# Mutating a nanobody against CMRF35-like molecule 7

The target was CMRF35-like molecule 7 from Aplocheiloidei.

Target sequence: MKIRLIITIFLLGGLWETEALTGDVGQKVTIKCVHSYADTNVKYFCSGACSDRDVLITSRKPDSSGKYSIKDEGNTFYVTISDLKLEDSGTYWCGIERVGADTFVKVILTVKQSE

Starting nanobody, numbered sequentially rather than by an antibody scheme: QVQLVESGGGLVQAGGSLRLSCAVSGRDFSKLNTGWFRQAPGKEREFVAGIRVALETTYVADSAKGRFTISRDNAKNSVYLQMDSLKPEDTALYYCAASEGRPDVPVFSVEGFDYWGQGTQVTVSS

This is the structural model for those sequences.
């Protein structure tokens, strides 16, 4: 698995914690999301701009999708994306619901066809 | 266009109760976050209680915990605020608000809400 770190600056030179992952078509990938002070918080996984409508799965319904699943271990949670397609490539976010602004880890997924 | 219409405000004695209602139209209510904010004269608008639909979570501000309860009825496209044990410091203009949930601001902030009602006055006398 190749890992590429991509730093994206969105707000006046701000830096984002970024994870880069590669997966193969037809396989699955597991993303490790690590957050401080999140033991009991609601965890979620979202795509694109991560508005609430972009939420794919949450720790409150961790097995509600055949495509996505989440395992919440407190300050660490794992998201599995199954049956990868080329169109699954893109930007995703590991989100933690907080009283104030939510916190995020950015995930860049690249799906490749096997040779 | 999203419209929010509040009702249920009024004058009540300290220790009393009121129930605020907000009817929401113009968008799929089942997808909207909803909440109540309030503004007393000379103060900033502040969060009171809210429901975040995508995460199925409910929040109540510390000043209202144990006294106020937020609820919603999807069949009536309505959100409610039950206010018990009212105090004079609860006197304010109460606003219903809705949002689609943006990630770049705190969800339950004035900046995080896209649609606002006109407000309903709650006055608590001693």
């Amino acid at each position: 698995m190749k890992i590429r770190l991509i730093i994206t600056i969105f707000l006046l030179g701000g830096l984002w914690e970024t994870e880069a992952l590669t997966g193969d078509v037809g396989q699955k990938v597991t993303i490790k999301c690590v957050h401080s002070y999140a033991d009991t918080n609601v965890k979620y996984f979202c795509s694109g701009a991560c508005s609430d409508r972009d939420v794919l799965i949450t720790s409150r319904k961790p097995d509600s999708s055949g495509k996505y699943s989440i395992k919440d271990e407190g300050n660490t949670f794992y998201v599995t994306i199954s049956d990868l397609k080329l169109e699954d490539s893109g930007t995703y976010w590991c989100g933690i619901e907080r009283v104030g602004a939510d916190t995020f880890v950015k995930v860049i997924l690249t799906v490749k066809q096997s040779e | 266009q999203v419209q929010l219409v509040e009702s249920g405000g009024g004058l009540v004695q300290a220790g009393g109760s009121l129930r605020l209602s907000c009817a929401v139209s113009g968008r799929d209510f089942s997808k909207l976050n909803t909440g109540w904010f309030r503004q007393a004269p000379g103060k900033e608008r502040e969060f009171v209680a809210g429901i975040r639909v995508a995460l199925e979570t409910t929040y109540v501000a510390d000043s209202a915990k144990g006294r106020f309860t937020i609820s919603r009825d999807n069949a009536k496209n309505s959100v409610y605020l039950q206010m018990d044990s009212l105090k004079p410091e609860d006197t304010a203009l109460y606003y219903c608000a809705a949002s689609e949930g943006r990630p770049d601001v705190p969800v339950f902030s004035v900046e995080g809400f896209d649609y606002w009602g006109q407000g309903t006055q709650v006055t608590v006398s001693s």

All structures and binding effects here came from computation, not measurement.

## Asn33Asp

The first candidate changed the binder's Asn33, a CDR1 residue that hydrogen-bonded to target Asp52. Versus the parent, meaning the best design so far, the Asn33Asp variant was probably a far weaker binder and was dropped.

No reliable bound structure emerged. The likely trouble was that an amide able to donate a hydrogen bond had become a carboxylate, which would repel target Asp52.

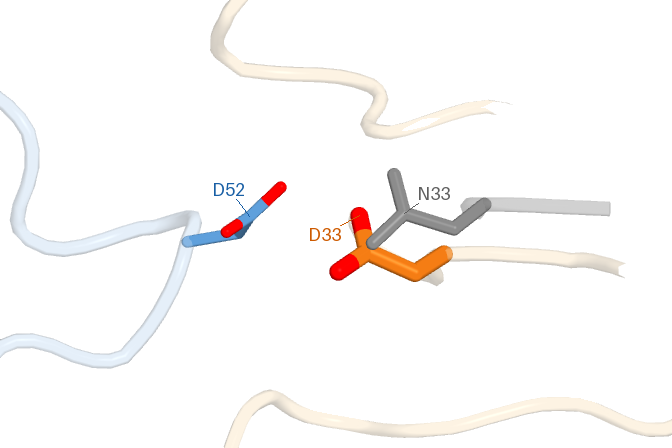
Asn33Asp beside target Asp52, with the old side chain in gray, the new one in orange and the target in blue. The close-ups each come from a single predicted structure, whose polar contacts are dashed; the discussion ignores those that don't recur across predictions.

## Pro103Ala and Val105Ile

Two CDR3 mutations came together. Binder Pro103 rested against target Cys50 and Phe104, while binder Val105 only grazed target Ala101. In the double variant, the predicted bond with the target was weaker than in the parent, and neither mutation was kept.

The complex was too uncertain to show new contacts. Alanine may have covered less of the target than proline did, but its effect could not be separated from that of Val105Ile.

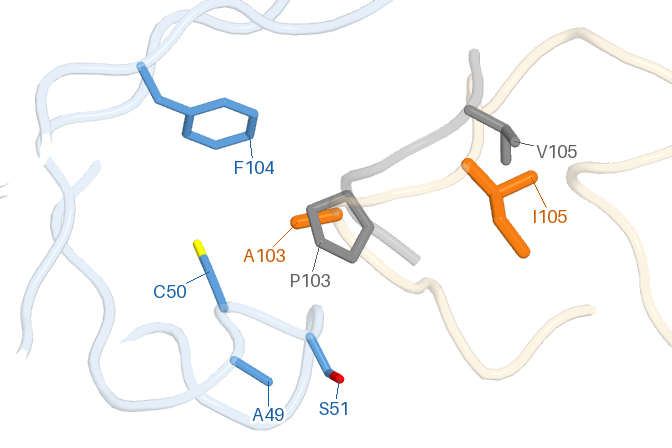
Pro103Ala and Val105Ile with target Ala49, Cys50, Ser51 and Phe104.

## Leu55Arg

In CDR2, binder Leu55 lay against target Tyr44 and Glu97, and its backbone hydrogen-bonded to target Arg60. On this prediction, Leu55Arg would make binding much weaker, so leucine stayed.

The variant could not be placed on the target with confidence. Although target Glu97 offered an opposite charge, the site probably suited a compact nonpolar side chain better than a long one whose charge is costly to bury.

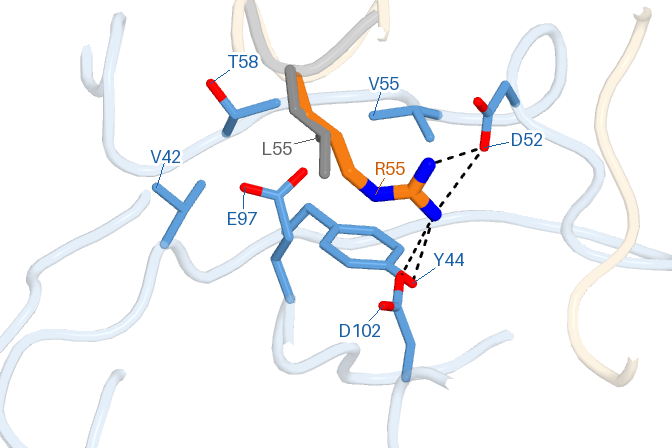
Leu55Arg among target residues including Val42, Tyr44, Thr58 and Glu97.

## Thr57Ile

Binder Thr57, also in CDR2, touched target Glu97 and hydrogen-bonded to it. Versus the parent, the Thr57Ile variant was probably the stronger binder, and it became the new parent.

Isoleucine gave up the hydrogen bond but stayed against target Glu97 and reached target Val42. Binder Leu55 gained contact with target Thr58 and lost its backbone bond to target Arg60, while binder Arg52 lost its salt bridge to target Glu97. The added nonpolar packing apparently outweighed these polar losses, perhaps because water can readily replace exposed polar partners.

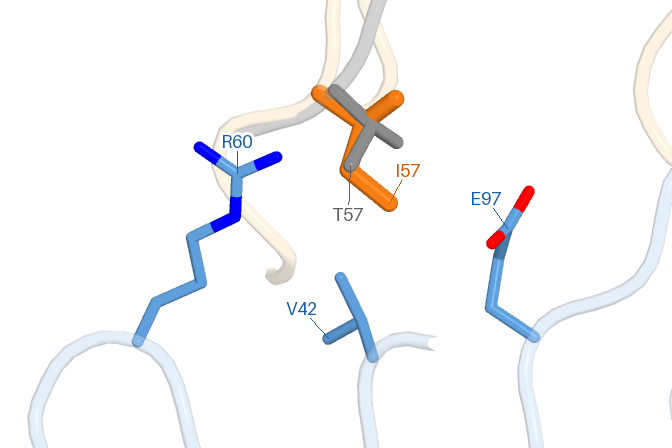
Thr57Ile with target Val42, Arg60 and Glu97.

## Ala54Phe

The binder's Ala54, in CDR2, sat against target Asp52 and Val55. In the Ala54Phe variant, the modelled bond with the target was far weaker than in the parent, and the candidate was discarded.

There was no trustworthy structure to inspect. A plausible explanation was crowding, since space that holds a methyl group may not hold a phenyl ring.

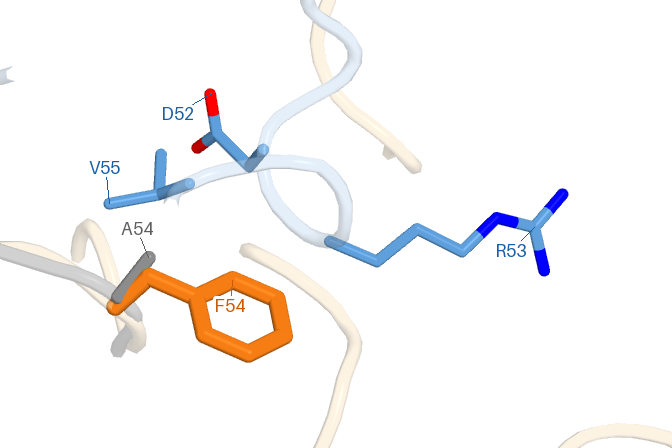
Ala54Phe with target Asp52, Arg53 and Val55.

## Pro106Gly

In CDR3, binder Pro106 leaned on target Gly100. On this prediction, Pro106Gly would weaken binding, so the parent was unchanged.

Glycine only brushed target Gly100 and Ala101. Proline restricts the backbone whereas glycine frees it, so the mutation probably cost both a snug contact and some of the loop's stiffness.

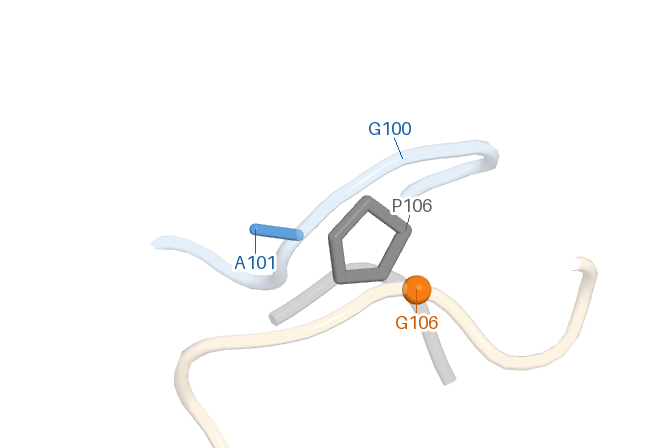
Pro106Gly with target Gly100 and Ala101.

## Pro106Phe

The next candidate put an aromatic side chain in place of the same proline, which contacted target Gly100. Versus the parent, the Pro106Phe variant was probably the weaker binder and was set aside.

Phenylalanine lay against both target Gly100 and Ala101, so the contacts alone did not explain the loss. With smaller and larger replacements both disfavored, proline's hold on the backbone seemed the likelier asset.

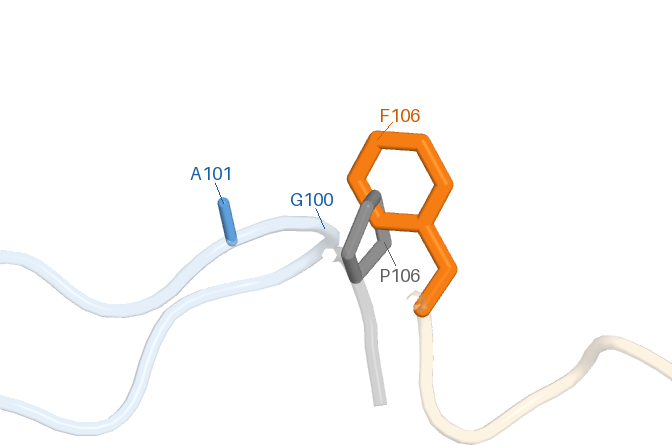
Pro106Phe with target Gly100 and Ala101.

## Asn33Ser

This mutation shortened binder Asn33, a hydrogen-bond partner of target Asp52. In the Asn33Ser variant, computed binding was weaker than in the parent, and asparagine was retained.

Serine still hydrogen-bonded to target Asp52, but binder Arg52 lost its salt bridge to that residue, and binder Pro106 came away from target Gly100. In exchange, binder Val53 met target Asp52, and binder Leu55 regained its backbone bond to target Arg60. The shorter side chain may have preserved its own bond by shifting the surrounding interface unfavorably.

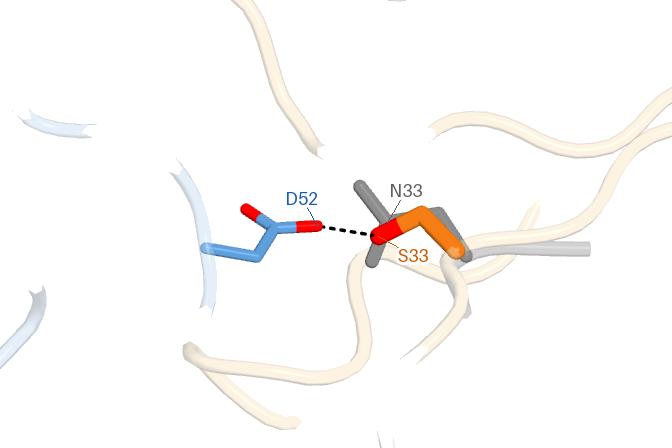
Asn33Ser with target Asp52.

## Leu55Gln

In the current parent, binder Leu55 nestled among target Val42, Tyr44, Thr58 and Glu97. On this prediction, Leu55Gln would make binding far weaker, and it was not carried forward.

No dependable binding arrangement was found. Glutamine is close to leucine in size, so this result, together with Leu55Arg, suggested that the site needed a hydrophobic side chain.

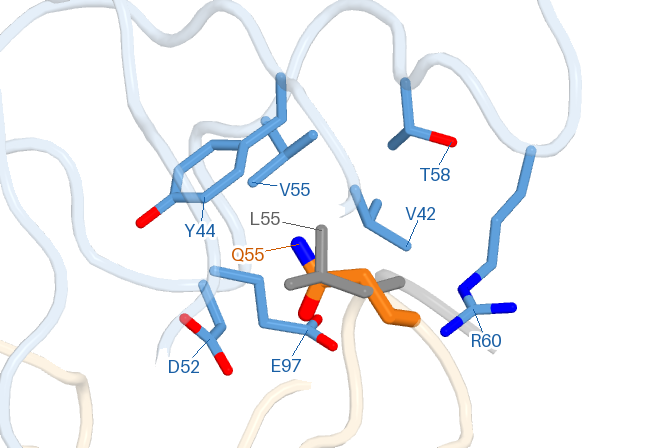
Leu55Gln among target residues including Val42, Tyr44, Thr58 and Glu97.

## Ile57Tyr

Binder Ile57 contacted target Val42 and Glu97 before being exchanged for tyrosine. Versus the parent, the Ile57Tyr variant was probably a much weaker binder, so isoleucine remained.

Its position on the target was unresolved. Threonine and isoleucine are both compact and branch near the backbone, and tyrosine's long, rigid ring may not have fitted the same space.

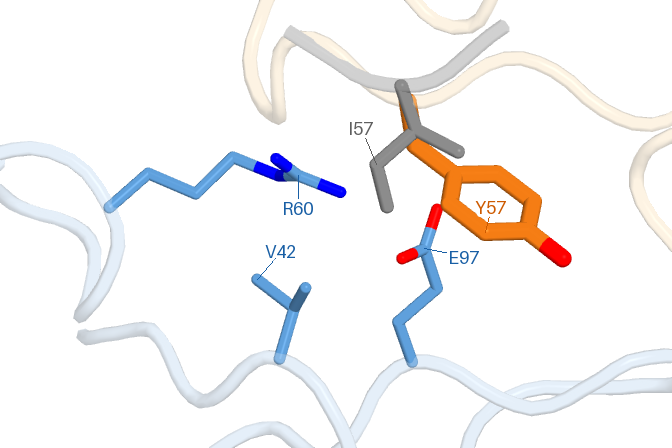
Ile57Tyr with target Val42, Arg60 and Glu97.

## Pro103Arg

Binder Pro103, which lay against target Cys50 and Phe104, was now mutated alone. On this prediction, Pro103Arg would make binding stronger, and the candidate became the parent.

Arginine kept both contacts, reached target Trp93 and hydrogen-bonded to the backbone of target Ala49. Elsewhere, binder Arg52 gained a hydrogen bond to target Tyr44 and binder Leu55 recovered its backbone bond to target Arg60, although binder Pro106 lost its packing against target Gly100. Arginine probably suited this patch because its long side chain could lie along aromatic residues while donating a hydrogen bond.

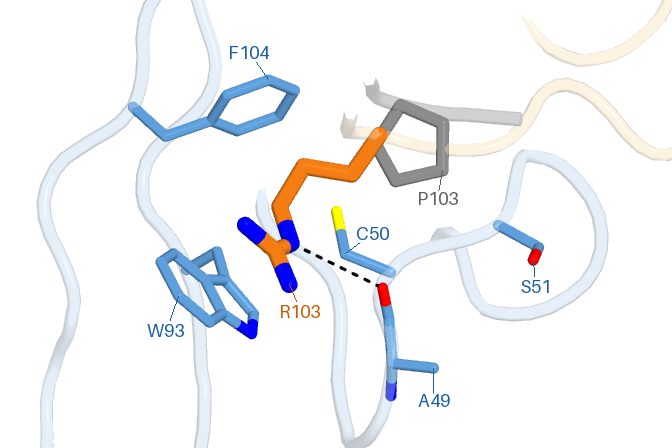
Pro103Arg with target Ala49, Cys50, Ser51, Trp93 and Phe104.

## Glu56Tyr

In CDR2, binder Glu56 formed a salt bridge with target Lys61. In the Glu56Tyr variant, the predicted bond with the target was stronger than in the parent, and the mutation was kept.

Tyrosine spread across target Thr58, Arg60 and Lys61, and the backbone hydrogen bond to target Arg60 passed from binder Leu55 to Tyr56. Binder Leu55 also reached target Val55, and binder Pro106 returned to target Gly100. Arginine and lysine have long hydrocarbon stems, and a ring resting on them may have been worth more than the salt bridge.

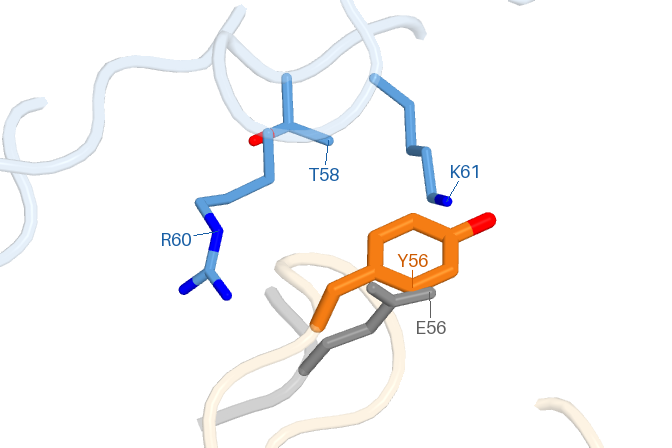
Glu56Tyr with target Thr58, Arg60 and Lys61.

## Arg27Asn and Asp104Gly

This candidate removed two charges from the binder. Arg27 in CDR1 sat near the similarly charged target Arg53, while Asp104 in CDR3 had no consistent partner on the target. Versus the parent, the double variant was probably the stronger binder, and both mutations were carried forward.

Binder Asn27 made no lasting target contact, and binder Gly104 only skimmed target Ala101 and Phe104. Relief of repulsion was one plausible cause and an easier CDR3 conformation another, but neither mutation was tested alone.

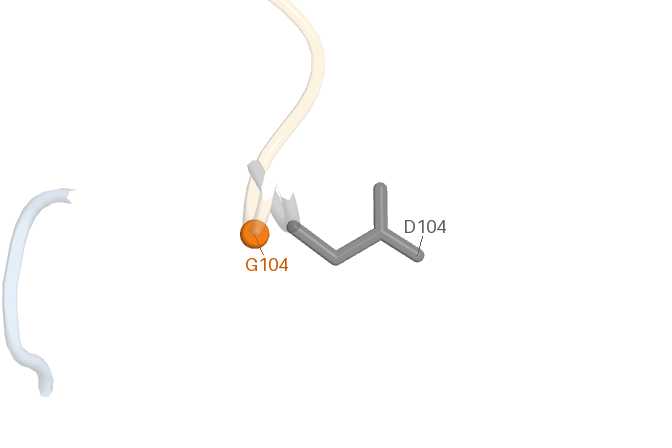
Asp104Gly, with no target residue near enough to be drawn.

## Ala54Phe in the updated parent

Binder Ala54 still touched target Asp52 and Val55 when phenylalanine was tried in this background. In the Ala54Phe variant, binding was expected to be weaker than in the parent, so alanine stayed.

The penalty was smaller than before, and this time the complex could be modelled. The ring contacted target Asp52 and Arg53 but not target Val55, consistent with its being too large for alanine's niche.

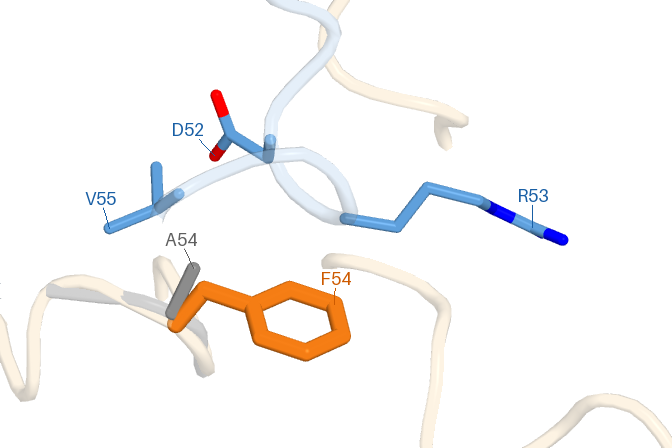
Ala54Phe in the updated parent, with target Asp52, Arg53 and Val55.

## Pro106Gly in the updated parent

Binder Pro106 now rested on both target Gly100 and Ala101. On this prediction, Pro106Gly would make binding weaker, and proline was retained.

Glycine made only a glancing contact with target Gly100, and binder Lys31 in CDR1 lost its contact with target Arg53. That change in another loop suggested that proline helped to seat the whole nanobody.

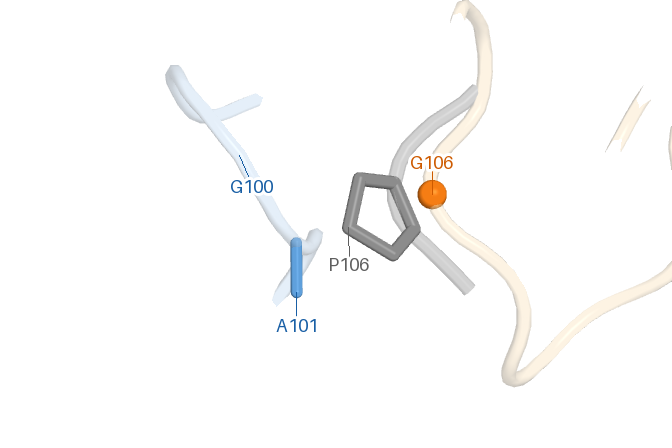
Pro106Gly in the updated parent, with target Gly100 and Ala101.

## The final design and what the target wanted

The best design combined Arg27Asn, Glu56Tyr, Thr57Ile, Pro103Arg and Asp104Gly. It was predicted to bind far better than the starting nanobody, with moderate confidence in the modelled interface.

Final sequence: QVQLVESGGGLVQAGGSLRLSCAVSGNDFSKLNTGWFRQAPGKEREFVAGIRVALYITYVADSAKGRFTISRDNAKNSVYLQMDSLKPEDTALYYCAASEGRRGVPVFSVEGFDYWGQGTQVTVSS

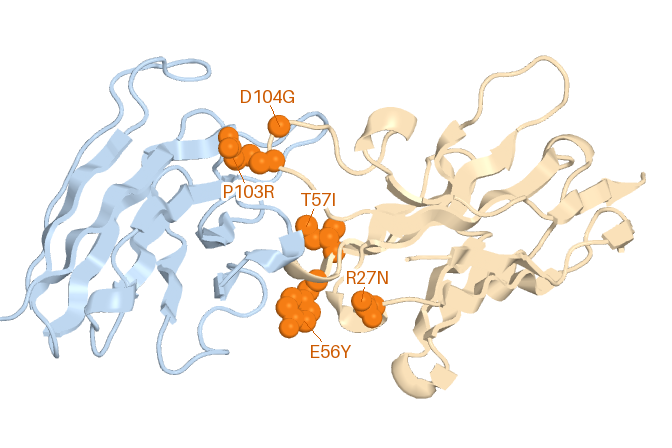
The final complex, with the target in pale blue, the binder in pale orange and the mutated side chains as orange spheres.

The predictions favored a polar network around target Asp52, supplied by binder Asn33, Arg52 and the backbones of Glu100 and Gly101. Binder Arg52 also engaged target Tyr44 and Asp102, binder Glu100 paired with target Arg53, and binder Tyr59 hydrogen-bonded to target Glu97. Of these binder positions, only 33 was varied.

Around that network, they favored closely fitted packing. In the binder's CDR2, this meant small alanine at 54, hydrophobic leucine at 55, aromatic tyrosine at 56 and branched, nonpolar isoleucine at 57. In CDR3, it meant a long arginine at 103, reaching target Ala49 and Trp93, and a rigid proline at 106. Removing the charges at binder positions 27 and 104 was favored as a pair.

The predictions argued against aspartate or serine at binder position 33, bulky rings at 54 or 57, polar or charged side chains at 55, and glycine or phenylalanine at 106.